Student: The target is urease subunit gamma from Streptococcus salivarius: MQLTMREQEKMMISLAAMIAQRRKDKGIKLNHPEAVALITDYVLEGAREGKTVAQLMDEARNLLTREDVMEGIAEMIPMIQVEATFTDSTKLVTVHDPIQ

The starting nanobody is: EVQLVESGGGVVQPGGSLRLSCAASGFTSILQIEYWYRQAAGIERELIASILLGTVAIYVKSVKGRFTISRDNSENTMYLQMNSLRAEDTGLYYCAKLSEFFPDGPLPLEELIDYWGQGTLVTVSS

Structure prediction before any mutation:
Amino acid sequence: MQLTMREQEKMMISLAAMIAQRRKDKGIKLNHPEAVALITDYVLEGAREGKTVAQLMDEARNLLTREDVMEGIAEMIPMIQVEATFTDSTKLVTVHDPIQ
Amino acid sequence: EVQLVESGGGVVQPGGSLRLSCAASGFTSILQIEYWYRQAAGIERELIASILLGTVAIYVKSVKGRFTISRDNSENTMYLQMNSLRAEDTGLYYCAKLSEFFPDGPLPLEELIDYWGQGTLVTVSS
């Protein structure tokens, strides 16, 4: 079976988030790509679950604290925008200050 | 051989716009995150924007609302649209790319970046 490029990208984001979560669970401080992957995957999965943009904008701010990431990473991600497909359309989810 | 080539820099008046391009060659990575950094004279390079696979855009506070990062996957090219330019945006702009998304060690982001372009100069002059 051949996957489209977009399907491959989503699978890679999902795998990246699983690896990052496993590292976080071990107490490893996450780097920039790992933090980005966790936030992104939460938004993509939430859209598939039928959550609203407003729910995701709020909930995604509860995934990571400054203690979960390496020094400086929180300041590198003051705003992240994820394009996600919802039941009715594709929408842009903007998460402000996701790492608190 | 992996190469990143920036283009689109130039001289512009305050309030003006420029579009930077970063063409990548020699890459075969499936998972990519790409960065724009800038460096003003006498200052360390600073991260300004990032893009993951054309799906996720991340901006630092100083550029949000003014700059837009995007990617054309068919041309393997990343763009930075810069609007409402200010004198403090003057500097050398670099594109950068990780080849390793999951490093073994706890290195800072700039130490994980394996590929840097040579830079393109943006001058905003009054």

Where does it sit?

Tutor: Numbering each chain sequentially, its CDRs cover target helices bearing E9, M12, I13, H32 and P33, while CDR2 pairs with the backbone of target M79, Q81 and E83. All structures and outcomes here are computed, not measured.

Student: The first step changes the binder's Q to K at position 32, I to M at position 33, L to P at position 98 and L to I at position 112. What happens?

Tutor: Q32 has no steady partner; I33, L98 and L112 touch target V36, P33 and N31, respectively. The step is predicted to be neutral, so the starting design stays. M33 and I112 reach target P33, perhaps offsetting the contact lost at 98.

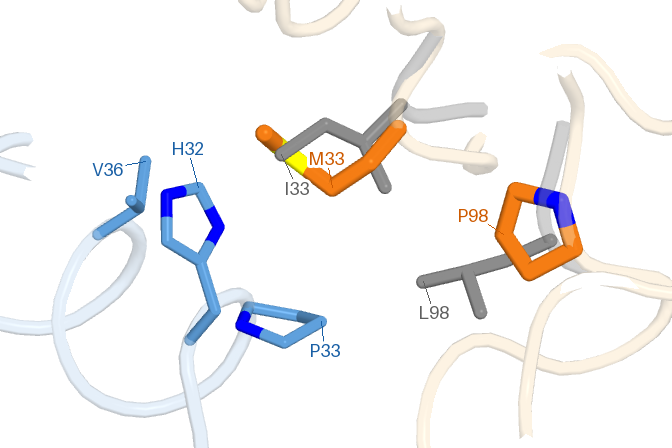
Binder I to M at position 33 and L to P at position 98 (old gray, new orange), near target P33 and V36 (blue). The close-ups each come from a single predicted structure, whose polar contacts are dashed; the text goes by what most predictions agree on, which may be fewer bonds.

Student: What about I to L at position 30, G to T at position 54 and T to I at position 55?

Tutor: I30 touches target M12, G54 lacks steady contact, and T55 pairs with target E83's backbone. This is predicted to be strongly beneficial, giving the best design so far. Those contacts persist, T54 hydrogen-bonds to target E9, and I55 rests against target E9 and I13. Anchoring CDR2 to this helix probably helps, though no change is isolated.

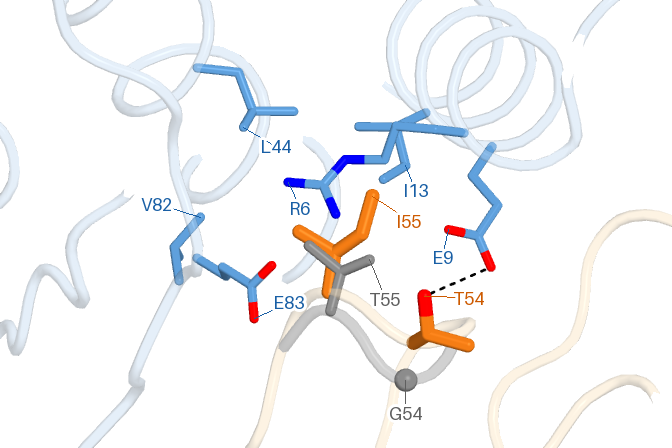
Binder G to T at position 54 and T to I at position 55, near target E9, I13 and E83.

Student: And T to H at position 54, V to Q at position 56, F to Y at position 101 and P to W at position 103?

Tutor: T54 and P103 hydrogen-bond to target E9 and R23, respectively. V56 touches target T40, I80 and V82; F101 touches target A16, P33 and A37. Predicted to be strongly deleterious, the set is dropped. Q56 loses target V82 and Y101 keeps only target P33, suggesting poorer nonpolar packing.

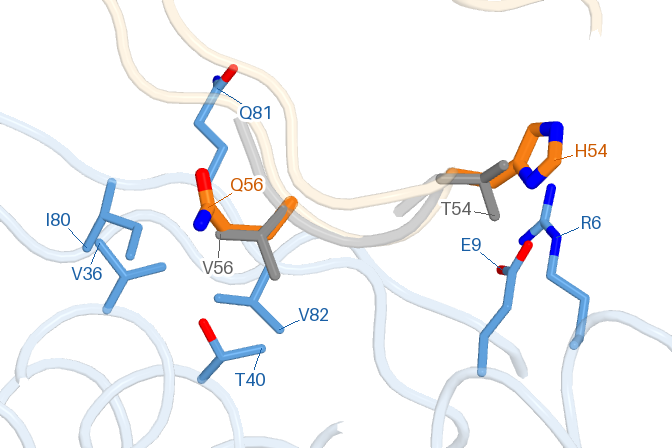
Binder V to Q at position 56 and T to H at position 54, near target E9, T40 and V82.

Student: Q to K at position 32, I to M at position 33, I to T at position 58 and L to M at position 112?

Tutor: Q32 lacks a partner, I33 touches target P33, I58 meets target V36, I77 and I80, and L112 grazes target N31. The combination is predicted to be slightly beneficial and carries forward. T58 gives up target V36, but M33 picks it up, and M112 settles against target N31 and P33. Flexible methionines may fit this surface better.

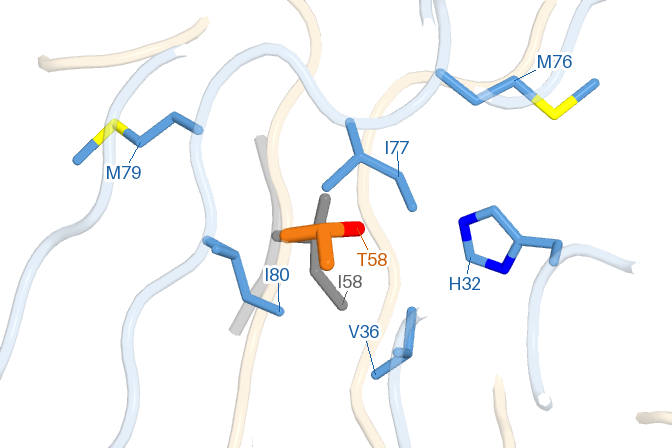
Binder I to T at position 58, near target V36, I77 and I80.

Student: How about M to L at position 33, Y to Q at position 35 and L to Q at position 109?

Tutor: M33 covers target P33 and V36, Y35 hydrogen-bonds to target H32, and L109 touches target H32 and M76. The prediction is strongly deleterious; nothing is kept. Q109 retains its partners, but L33 loses target V36 and Q35 only grazes the histidine, probably lacking tyrosine's reach.

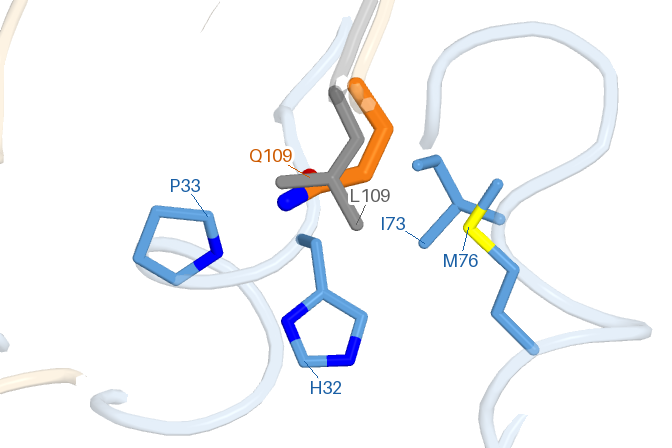
Binder L to Q at position 109, near target H32 and M76.

Student: F to M at position 101, F to I at position 102 and M to N at position 112?

Tutor: The phenylalanines cover target A16, I19, R23, P33 and E34; M112 touches target N31 and P33. This is predicted to be deleterious and is discarded. M101 shifts to target M12 and I13, I102 covers less, and N112 disengages. A new salt bridge from binder D104 to target R23 apparently cannot compensate.

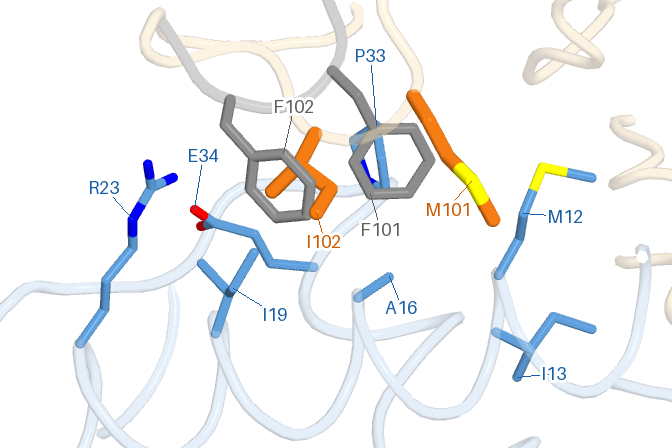
Binder F to M at position 101 and F to I at position 102, near target A16 and I19.

Student: Then M to W at position 33, V to E at position 56 and A to Y at position 57?

Tutor: M33 touches target P33 and V36, V56 nestles among target V36, T40, I80 and V82, and A57 pairs with target Q81. The step is predicted to be strongly deleterious and is dropped. W33 and Y57 preserve those contacts, but E56 loses target V82, and Y35 leaves target H32. Burying charge in a largely nonpolar pocket is a plausible cost.

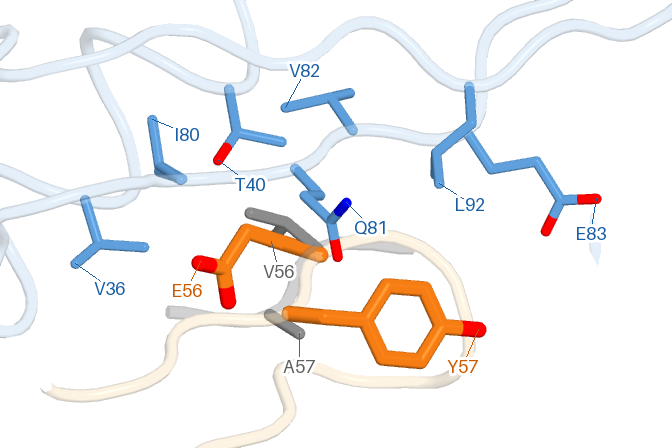
Binder V to E at position 56 and A to Y at position 57, near target T40, Q81 and V82.

Student: Y to I at position 59, P to R at position 108 and M to H at position 112?

Tutor: Y59 pairs with target M79's backbone, P108 grazes target M70, and M112 touches target N31 and P33. These changes, predicted to be strongly deleterious, are left behind. I59 loses the backbone bond and H112 disengages, possibly loosening both CDR2 and CDR3.

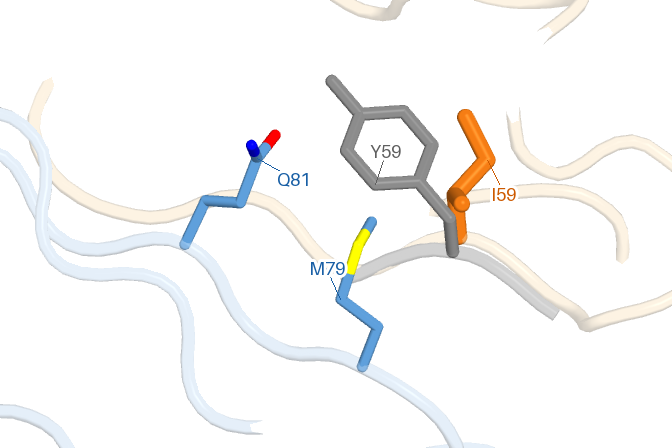
Binder Y to I at position 59, near target M79 and Q81.

Student: What of L to E at position 98, F to W at position 101 and M to L at position 112?

Tutor: All three old residues touch target P33. The result is predicted to be strongly deleterious, so none is replaced. E98 only grazes that proline, L112 leaves it, and W101 has no steady contact. Charge and extra bulk may suit this nonpolar patch poorly.

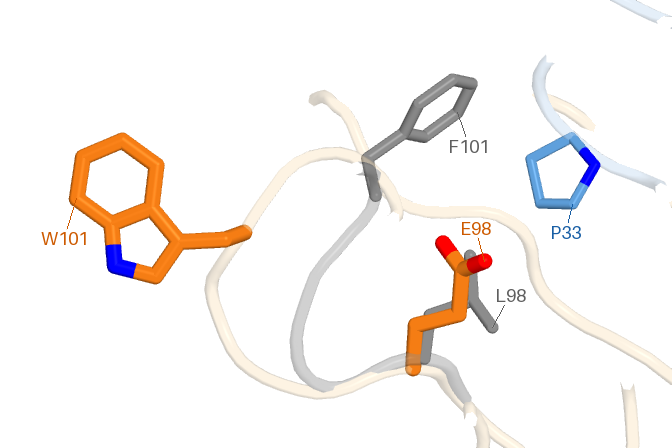
Binder F to W at position 101 and L to E at position 98 near target P33, with the old binder overlaid on the new pose.

Student: T to H at position 54, Y to V at position 59 and L to W at position 98?

Tutor: The old residues meet target E9, M79 and P33, respectively. This set is predicted to be strongly deleterious and is discarded. H54 still bonds to target E9 and W98 gains contacts, but V59 loses its backbone bond and T58 leaves target I77 and I80. Disturbed strand pairing may be responsible.

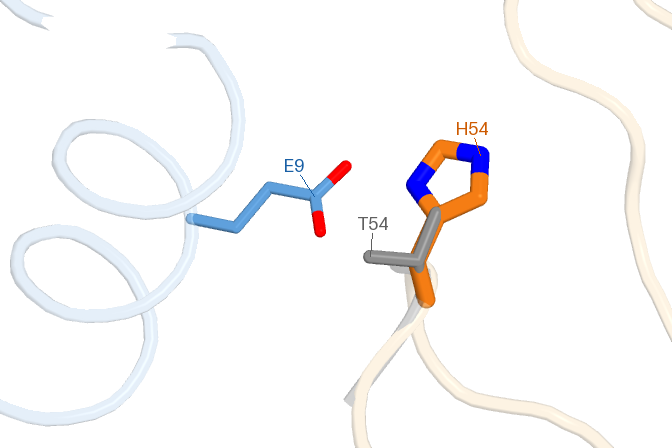
Binder T to H at position 54, beside target E9.

Student: And V to T at position 56, P to Q at position 106 and P to T at position 108?

Tutor: V56 fills its pocket, and both prolines graze target M70. Predicted to be slightly beneficial, this becomes the best design so far. T56, shaped like valine, keeps the packing and hydrogen-bonds to target T40, while Q106 lies against target M70. Either could contribute.

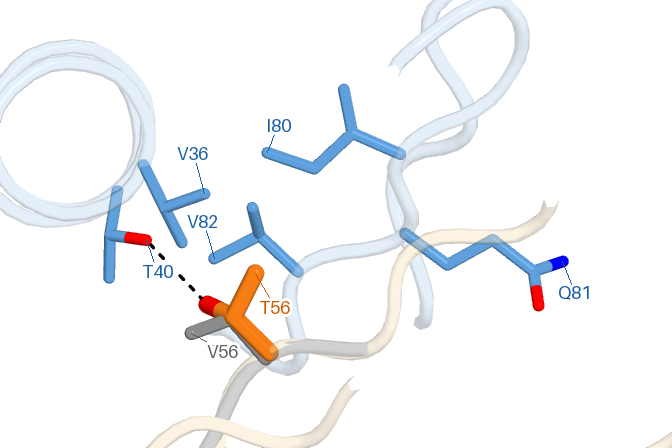
Binder V to T at position 56, near target T40, I80 and V82.

Student: T to W at position 56, Y to F at position 59 and F to M at position 101?

Tutor: T56 and Y59 hydrogen-bond to target T40 and M79, respectively; F101 touches target A16 and P33. The prediction is strongly deleterious, and the set is dropped. Both bonds disappear, W56 loses target I80, and M101 loses target A16. Tryptophan is probably too large for the pocket.

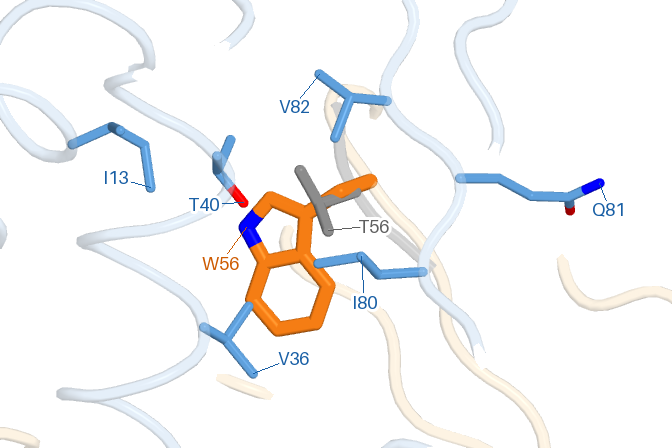
Binder T to W at position 56, near target V36, T40 and V82.

Student: T to V at position 56, L to P at position 98 and M to L at position 112?

Tutor: T56 bonds to target T40; L98 and M112 share target P33. This is predicted to be neutral, leaving the best design so far unchanged. V56 packs without the hydrogen bond and P98 disengages, suggesting neither interaction is essential. L112 still touches target P33.

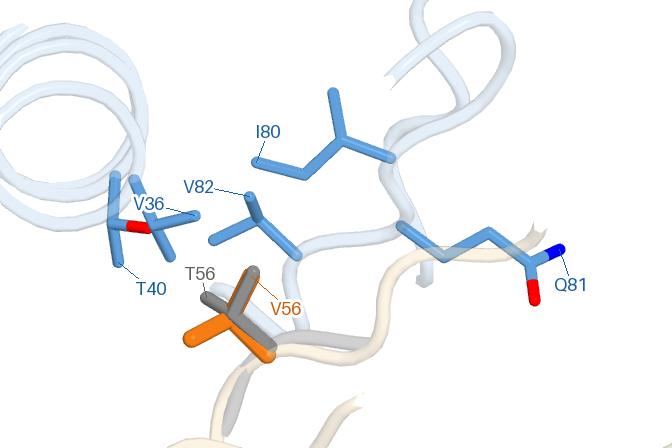
Binder T to V at position 56, near target T40 and I80.

Student: How about L to F at position 98, F to I at position 102 and L to T at position 109?

Tutor: L98 touches target P33, F102 target A16 and I19, and L109 target H32 and M76. The step is predicted to be deleterious and is not kept. F98 and I102 retain their partners, but T109 loses target H32, which may explain the decline.

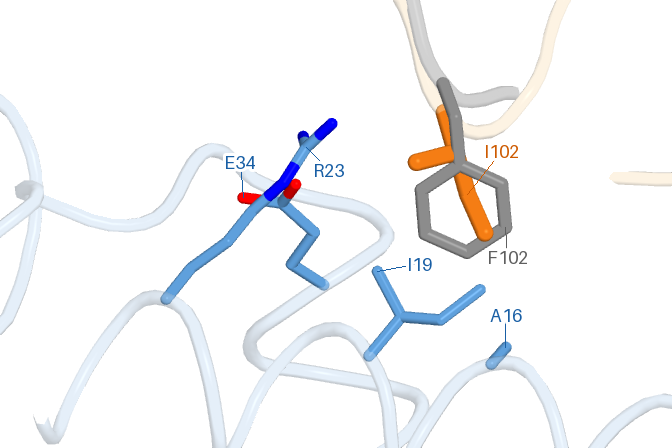
Binder F to I at position 102, near target A16 and I19.

Student: I to Y at position 55, T to V at position 58, L to I at position 107 and M to I at position 112?

Tutor: I55 lies against target E9 and I13, T58 target I77 and I80, and M112 target N31 and P33; L107 grazes target N31 and M70. The set is predicted to be neutral and is not adopted. Y55 adds target R6, K10 and L44, and V58 adds target V36. Losses elsewhere, including L30 leaving target M12, may cancel these gains.

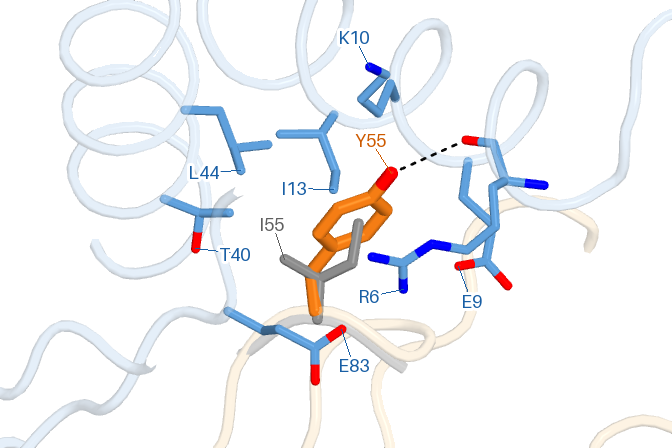
Binder I to Y at position 55, near target R6, K10 and L44.

Student: Which design is best overall?

Tutor: The one combining steps two, four and eleven, predicted to be far better than the start: EVQLVESGGGVVQPGGSLRLSCAASGFTSLLKMEYWYRQAAGIERELIASILLTITATYVKSVKGRFTISRDNSENTMYLQMNSLRAEDTGLYYCAKLSEFFPDGQLTLEEMIDYWGQGTLVTVSS

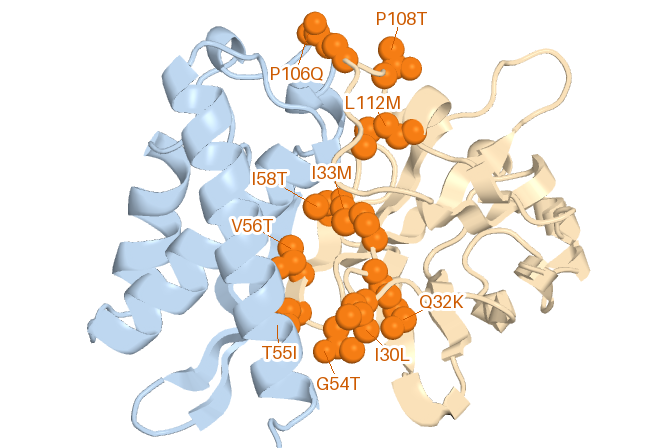
The final complex, with the target pale blue, the binder pale orange and changed side chains as orange spheres.

Student: What does this target want from a binder?

Tutor: The predictions favor CDR2 anchored to both helix and strand: threonine at 54 bonding to target E9, a sizeable hydrophobic residue at 55, compact valine or threonine at 56, and Y59 preserving backbone pairing. They also favor Y35 and L109 against target H32, phenylalanines at 101 and 102, and nonpolar side chains at 33 and 112 near target P33. They disfavor charge or bulk at 56, polar residues at 109 or 112, and replacing Y35, Y59 or F101. Because changes come in groups, each preference remains an inference.